The binder covers a surface with two parts: a largely helical patch rich in aromatic and other hydrophobic side chains, and a polar loop that carries acidic residues. This surface belongs to a GlcG/HbpS family heme-binding protein from Pseudomonadota.

Target sequence: MTGNQSLLTERSIDAQTATRLIEVAEDGAREIGARVSIAVVDHGGHLVAFRRMDGAYPGSIEASIGKARSCAGFRTPLAQFGKMAEHQSWLGNLPGLIPLGGAVPLWTGEPNESDFVGAVSVSGHTEDTEQQLAERAAQAFRV

The starting design is a 78-residue minibinder that meets the target with its second and third helices.

Starting sequence: SSEEELERLLGRIEDYPDAAEIVEQMAEEYLEALARLARSGGGVSPEKVEKVRENFVPPIINFARAALKYLAAEERAQ

This is the structural model for those sequences.
């Protein structure tokens, strides 16, 4: 390690892998007849890859991108915030937080013990289904 | 320092029980990571503990700043 204290080095998911995760989530959506938008962002919450399935509502586009960015900002599955927001609705007023399930962080190993490298989100279906599809994609990343 | 800022923010968060509860819930993955390290053979290395802290601190600072900004604005509006 060079000890360069004026610069940071961060690891982020690459585009090829992000596209593979999108395909995993899309396959899961097709299995249940869902039509969704899927977004993958990097370590800084910037969009790396995106796919809108034919028939997904246009509103799912911005929802998926926003949830992925929000998830990256808090490095926490958004379903946890979604559950808390059921009783603490003020969470929906916080800038940068979208307290709705459907996004999960991407870790190179166990959460917090490994590198945080991005987030994946799904929008366009029920919140539980969106979260499960995002989790399926994240599981494919870890293997 | 980020440690001093975190301590200051958490001290203020304690004045808002609902926000304090959320901070605790966000910390569940952090606490589980530390528990896994403590259960692993060979003891807990300082490097692994620092990695866990580096992953947890920025998200919790992000939340605390946003929550305090909103909650303080709500108090002024009353």
């Amino acid at each position: 390690m060079t000890g360069n204290q004026s610069l940071l080095t961060e690891r982020s998911i690459d585009a090829q892998t992000a596209t593979r995760l999108i395909e995993v989530a899309e396959d899961g959506a097709r299995e249940i007849g869902a039509r969704v938008s899927i977004a993958v962002v990097d370590h800084g919450g910037h969009l790396v890859a995106f796919r809108r399935m034919d028939g997904a509502y246009p509103g799912s586009i911005e929802a998926s991108i926003g949830k992925a960015r929000s998830c990256a900002g808090f490095r926490t599955p958004l379903a946890q915030f979604g559950k808390m927001a059921e009783h603490q609705s003020w969470l929906g007023n916080l800038p940068g937080l979208i307290p709705l399930g459907g996004a999960v962080p991407l870790w190179t190993g166990e959460p917090n013990e490994s590198d945080f490298v991005g987030a994946v989100s799904v929008s366009g279906h029920t919140e539980d289904t969106e979260q499960q599809l995002a989790e399926r994609a994240a599981q494919a990343f870890r293997v | 320092s980020s440690e001093e800022e975190l301590e200051r923010l958490l001290g203020r968060i304690e004045d808002y029980p609902d926000a304090a509860e959320i901070v605790e819930q966000m910390a569940e993955e952090y606490l589980e990571a530390l528990a896994r390290l403590a259960r692993s053979g060979g003891g807990v290395s300082p490097e692994k503990v620092e990695k866990v802290r580096e992953n947890f601190v920025p998200p919790i600072i992000n939340f605390a700043r946003a929550a305090l900004k909103y909650l303080a604005a709500e108090e002024r509006a009353q």

All structures and binding effects described here are computed, and none is measured. Each design adds mutations to the running best, initially the starting design, and is compared with it.

## Design 1: A33Q and L71F

Binder Ala33, in helix 2, grazes target Pro111, Asn112 and Glu113, while Leu71, in helix 3, rests against target Trp90. Enlarging both brings a large predicted loss. The binder can no longer be placed reliably, so its new contacts are unknown. Glutamine may crowd the loop, but the two effects cannot be separated.

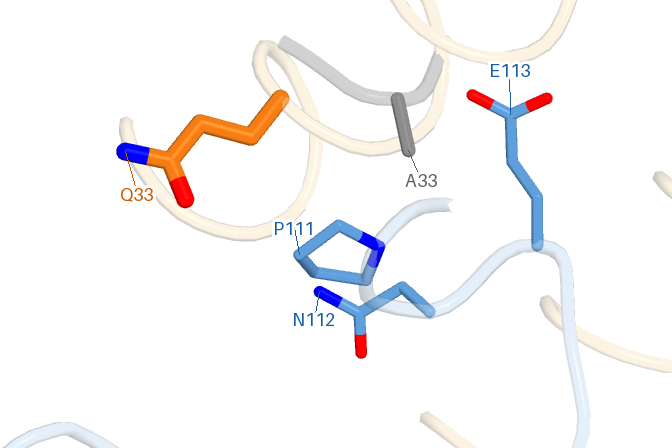
A33Q overlaid on the earlier pose near Pro111, Asn112 and Glu113, with the old side chain gray, the new one orange and target residues blue. In every panel, a dashed line is a polar contact in that particular model; some don't hold up in repeat predictions, and the text doesn't count them.

## Design 2: S2Q and I22V

Binder Ser2, in helix 1, has no lasting target contact, whereas Ile22, in helix 2, sits among target Met84, Gln88, Trp90 and Leu91. The predicted effect is roughly neutral, and neither mutation is kept. Gln2 stays out of the interface, and Val22 retains target Met84 and Leu91, which suggests that a smaller branched side chain suffices.

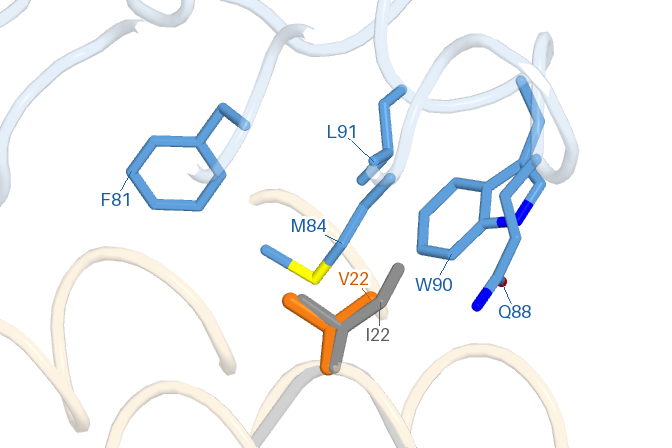
I22V among target Phe81, Met84, Gln88, Trp90 and Leu91.

## Design 3: I22M and A66N

The binder's Ile22 contacts the patch around target Met84, and its Ala66, in helix 3, meets target Leu94. The modelled interface deteriorates sharply, leaving no trustworthy pose. Polar asparagine may be costly to bury against leucine, and flexible methionine may fit less snugly than isoleucine.

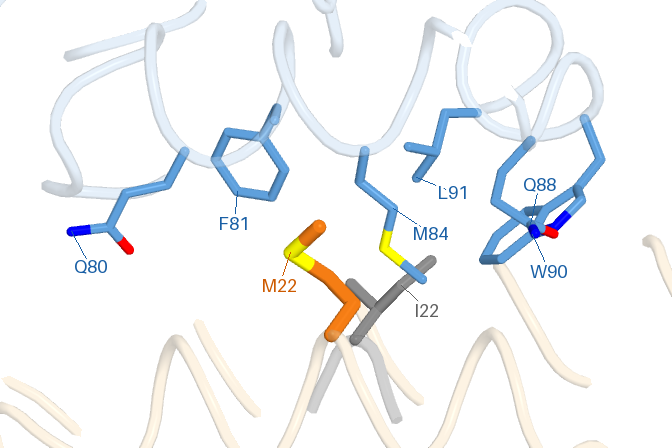
I22M with target Gln80, Phe81, Met84, Gln88, Trp90 and Leu91.

## Design 4: A66P and Y70R

Binder Ala66 shares target Leu94 with Tyr70, one turn along, whose side chain also touches target Trp90 and hydrogen-bonds to target Asn93. The result is a large predicted loss, with the binder's position unresolved. Proline lacks the backbone NH that a helix needs, and arginine puts a charge where an aromatic ring lay, so either could be responsible.

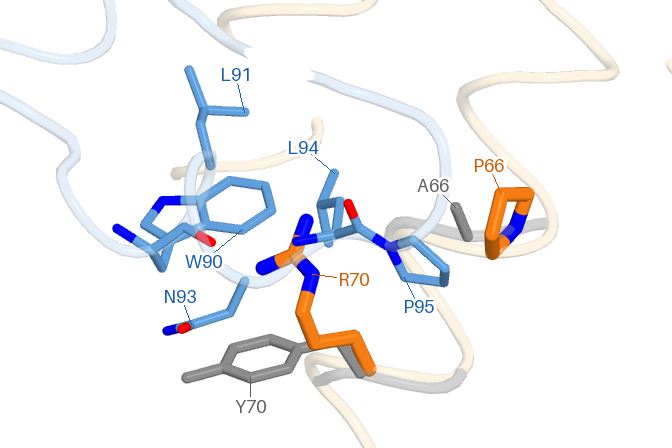
A66P and Y70R overlaid on the earlier pose, near target Trp90, Asn93 and Leu94.

## Design 5: E21Q and V52E

Binder Glu21, in helix 2, hydrogen-bonds to target Gln88, and Val52, in helix 3, lies against target Asn112 and Glu113. The predicted effect is strongly negative, and no dependable complex emerges. Glutamine could in principle keep the hydrogen bond, while the new Glu52 might repel the acidic loop, though neither mutation is tested alone.

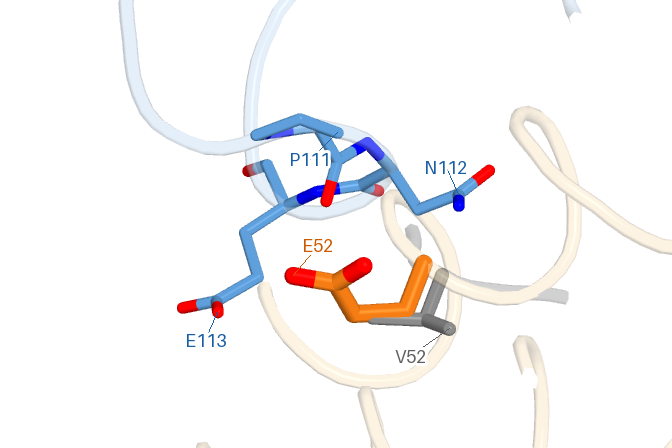
V52E overlaid on the earlier pose, beside target Pro111, Asn112 and Glu113.

## Design 6: F63Q and A67P

In helix 3, binder Phe63 nestles among target Phe74, Leu91 and Leu94, and Ala67 touches target Trp90. A large predicted loss follows, without a pose reliable enough to inspect. Plausibly, glutamine cannot replace a ring in such oily surroundings, and proline may distort the helix that presents it.

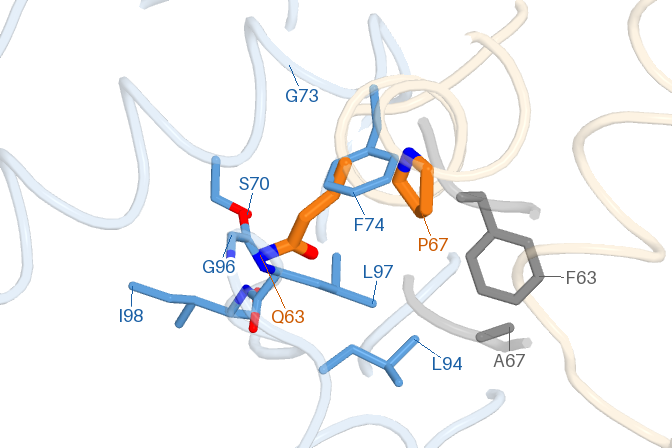
F63Q and A67P overlaid on the earlier pose, near target Phe74, Leu94 and Leu97.

## Design 7: L37V and E54D

Binder Leu37, in helix 2, only brushes target Glu113, as Glu54, in helix 3, does target Arg75. With both shortened, the modelled interface deteriorates greatly, and the binder's placement becomes uncertain. Such faint contacts do not explain this. Valine and aspartate both favor helices less than the residues they replace, so the fold may suffer.

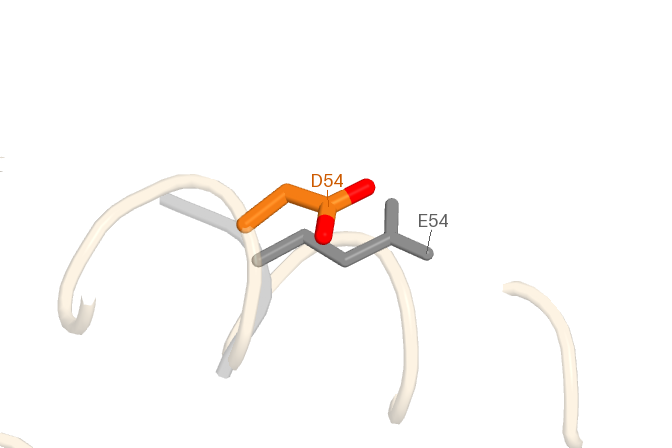
E54D, with no target residue close enough to be drawn.

## Design 8: D18Q and I22L

Binder Asp18 and Ile22, a turn apart in helix 2, both contact target Gln88 and Trp90, and Ile22 also reaches Met84 and Leu91. The predicted effect is negative. Gln18 merely skims the old partners, Leu22 keeps only target Met84 and Leu91, and binder Glu21 loses its hydrogen bond to target Gln88. This loosening of helix 2 seems to outweigh new contacts made by binder Asn55 and Phe56.

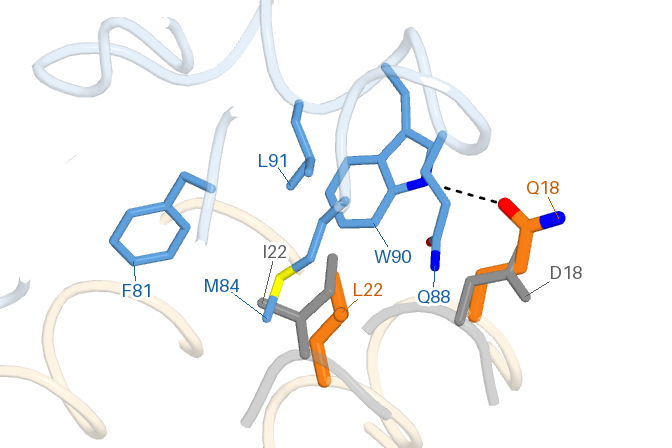
D18Q and I22L with target Phe81, Met84, Gln88, Trp90 and Leu91.

## Design 9: K51F and F56M

In helix 3, binder Lys51 touches target Ser114 and forms a salt bridge with Asp115, while Phe56 grazes target Asn112. Replacing them gives a large predicted loss and no credible pose. Phenylalanine cannot pair with an aspartate's charge, a likely cost, and removing the ring at position 56 may add to it.

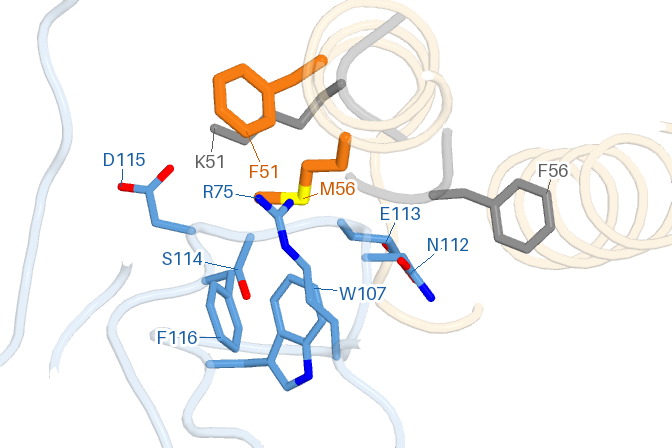
K51F and F56M overlaid on the earlier pose, near target Asn112, Ser114 and Asp115.

## Design 10: I22M and Y30F

Binder Ile22 contacts target Met84, Gln88, Trp90 and Leu91, and Tyr30, farther along helix 2, lightly touches target Asn112. The predicted effect is strongly negative. Phe30 keeps that light touch, but Met22 now lies against target Phe81 and Met84, giving up Gln88, Trp90 and Leu91. Together with design 3, this hints that methionine is the wrong shape, although it never appears alone.

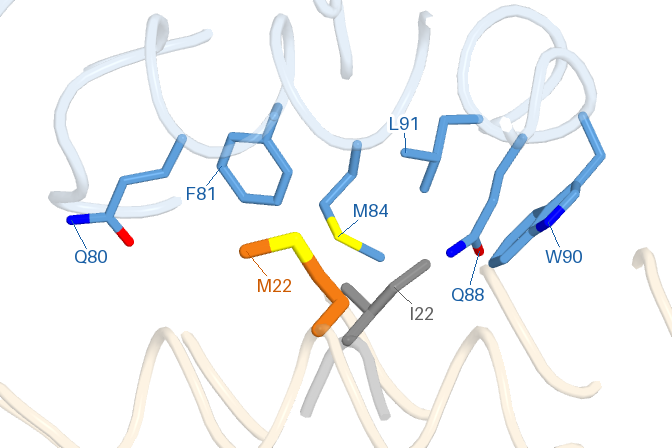
I22M beside target Gln80, Phe81, Met84, Gln88, Trp90 and Leu91.

## Design 11: I22V and L71F

Binder Ile22 and Leu71 reach target Trp90 from different helices, with Ile22 also touching Met84, Gln88 and Leu91. The modelled interface improves, and this design becomes the running best. Val22 contacts target Met84 and Gln88, and Phe71 lies against Trp90. Binder Asp18 gains a backbone hydrogen bond to target Gln88, and Asn55 gains a hydrogen bond to target Arg75, while contacts with the acidic loop are reshuffled.

An aromatic ring may suit the tryptophan's broad surface, and valine may let helix 2 settle differently. Yet I22V was part of a neutral design and L71F part of a large predicted loss, so the credit belongs to the pair.

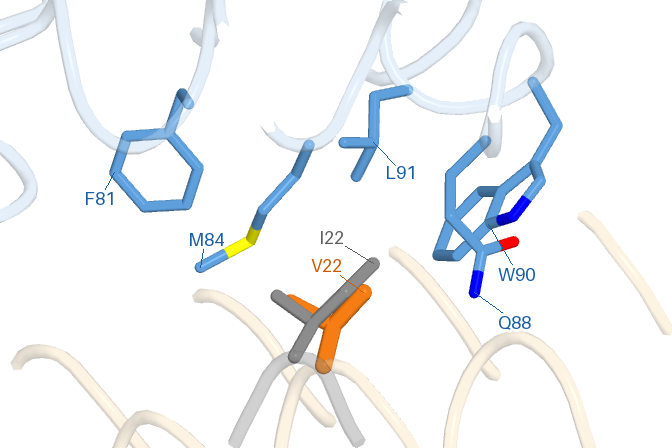
I22V with target Phe81, Met84, Gln88, Trp90 and Leu91.

## Design 12: P58H and P59G

In helix 3 of the running best, Pro58 has no regular partner, and Pro59 rests against target Phe74 and Arg75. The outcome is a predicted loss. His58 reaches target Arg75, but Gly59 hardly meets Phe74, and binder Tyr70 loses its hydrogen bond to target Asn93. The histidine contact probably cannot make up for the lost surface and rigidity of proline.

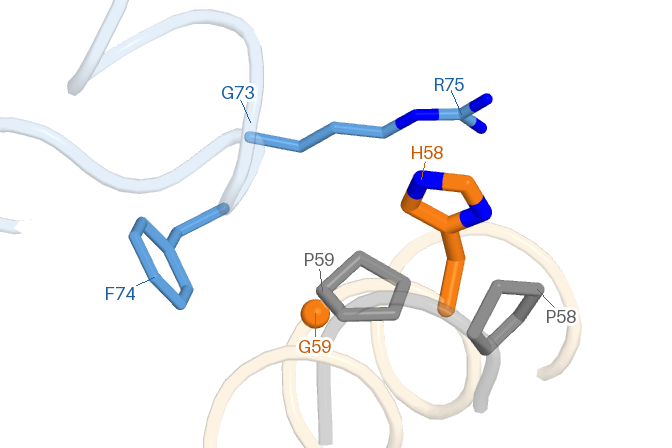
P58H and P59G beside target Gly73, Phe74 and Arg75.

## Design 13: D18E and N62A

Binder Asp18 touches target Gln88 and Trp90 and bonds to Gln88 through its backbone. Asn62, in helix 3, now only skims target Gly73 and Phe74. With both mutated, the modelled interface deteriorates. Glu18 keeps the backbone bond and the Trp90 contact, but neither it nor binder Val22 still packs against Gln88, and Ala62 has no stable contact. Either change could account for the result.

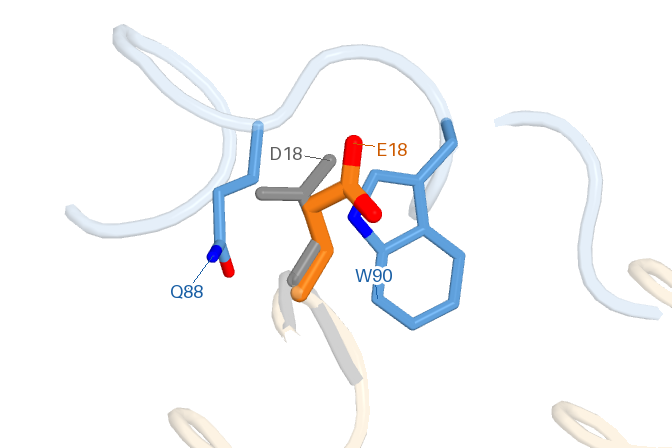
D18E next to target Gln88 and Trp90.

## Design 14: E29Q and F63Y

Binder Glu29, in helix 2, brushes target Gln80, while Phe63 is now surrounded by target Phe74, Phe81, Trp90, Leu91, Leu94 and Leu97. The predicted loss is large, and the complex cannot be modelled with confidence. Tyrosine's hydroxyl may find neither room nor a partner in that hydrophobic pocket, though E29Q could contribute.

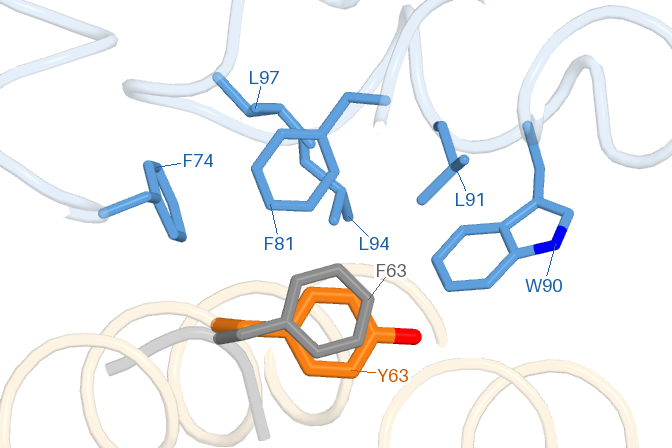
F63Y among target Phe74, Phe81, Trp90, Leu91, Leu94 and Leu97.

## Design 15: A19L and K51P

Binder Ala19, in helix 2, sits against target Trp90, and Lys51 runs along target Glu113 and Ser114 to its salt bridge with Asp115. The predicted effect is strongly negative, with no settled pose. Leucine may be too bulky beside the tryptophan, while proline removes the positive charge and may strain helix 3.

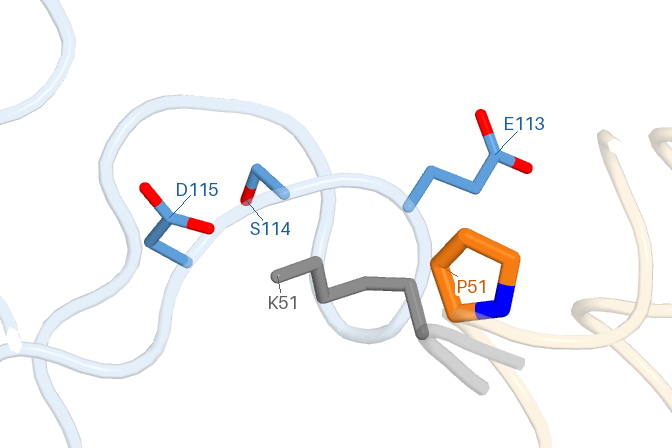
K51P beside target Glu113, Ser114 and Asp115.

## Design 16: A27I and A33T

In the running best, neither Ala27 nor Ala33 of helix 2 touches the target consistently. Mutating them yields a predicted gain, and both changes join I22V and L71F in the new running best. Ile27 still has no steady partner on the target, Thr33 just reaches target Glu113, and binder Phe63 loses target Leu97, so the contacts do not explain the gain. Better packing within the binder is one possibility.

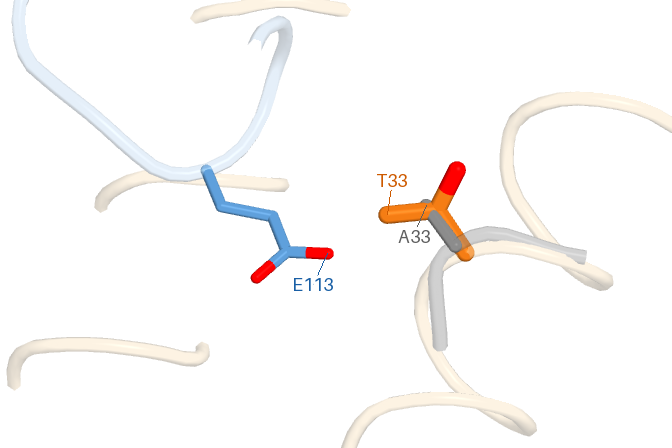
A33T near target Glu113.

## Design 17: D18P and P59G

Binder Asp18 lies against target Gln88 and Trp90, and Pro59 against target Phe74 and Arg75. The predicted effect is negative. Pro18 preserves the backbone bond to Gln88 but packs only against Trp90, and Gly59 makes faint contact with target Gly73 and Phe74. As in design 12, removing the ring at position 59 probably leaves this surface poorly covered, though D18P may share the cost.

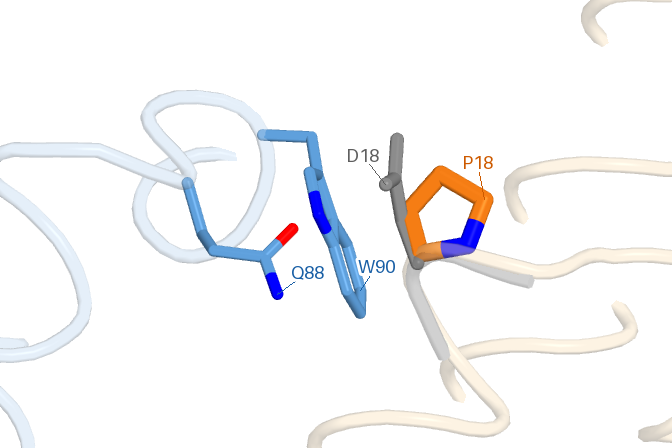
D18P beside target Gln88 and Trp90.

## Design 18: K51S and N55T

Binder Lys51 pairs with target Asp115. One turn on, Asn55 contacts target Trp107 and hydrogen-bonds to target Arg75 and the backbone of Asn112 and Ser114. The modelled interface deteriorates severely, and no reliable arrangement remains. Serine cannot form the salt bridge, and threonine probably cannot reproduce the bonds of asparagine's amide.

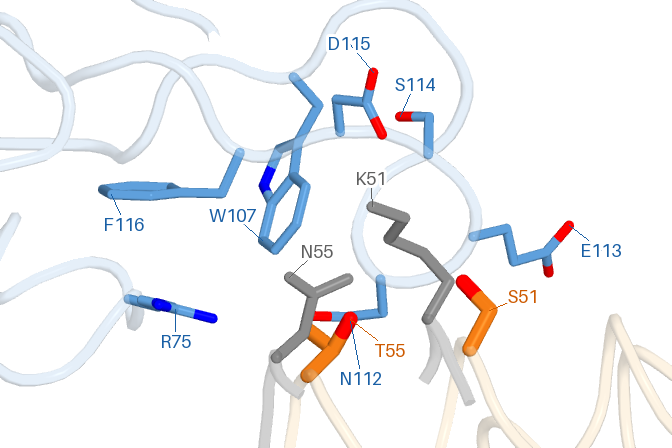
K51S and N55T near target Arg75, Trp107, Asn112, Ser114 and Asp115.

## What this target wants from a binder

Design 16 is the overall best. It carries I22V, A27I, A33T and L71F, and shows a large predicted gain over the start, with a confidently modelled interface.

Final sequence: SSEEELERLLGRIEDYPDAAEVVEQMIEEYLETLARLARSGGGVSPEKVEKVRENFVPPIINFARAALKYFAAEERAQ

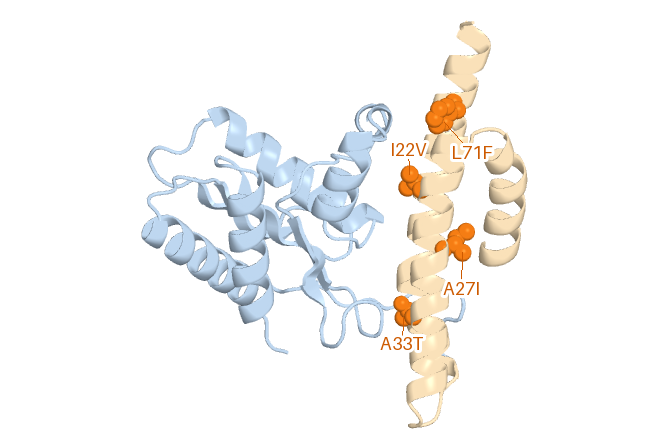
The whole final complex, with the target pale blue, the binder pale orange and the side chains that differ from the start as orange spheres.

On the hydrophobic patch, the predictions favor aromatic rings interspersed with small side chains. Binder Phe63 sits among target Phe74, Phe81, Trp90, Leu91 and Leu94, binder Tyr70 and Phe71 cover Trp90, and alanines at 19, 66 and 67 fit close against Trp90 or Leu94. At the edges, the favored binder has a compact, beta-branched residue at 22 against target Met84, Asp18 and Glu21 beside target Gln88, and Pro59 against target Phe74 and Arg75.

At the acidic loop, the predictions favor a positive charge at binder position 51 for target Asp115, an uncharged valine at 52, and an asparagine at 55 to bond with the loop's backbone. Binder Ile27 and Thr33 are favored together, for reasons the interface does not reveal.

The predictions argue against added polarity at binder positions 63 and 66, a charge at 70, an acid at 52, methionine or leucine at 22, glycine at 59, and new prolines in the contacting helices. Because every mutation is tried alongside another, each of these preferences remains an inference from pairs.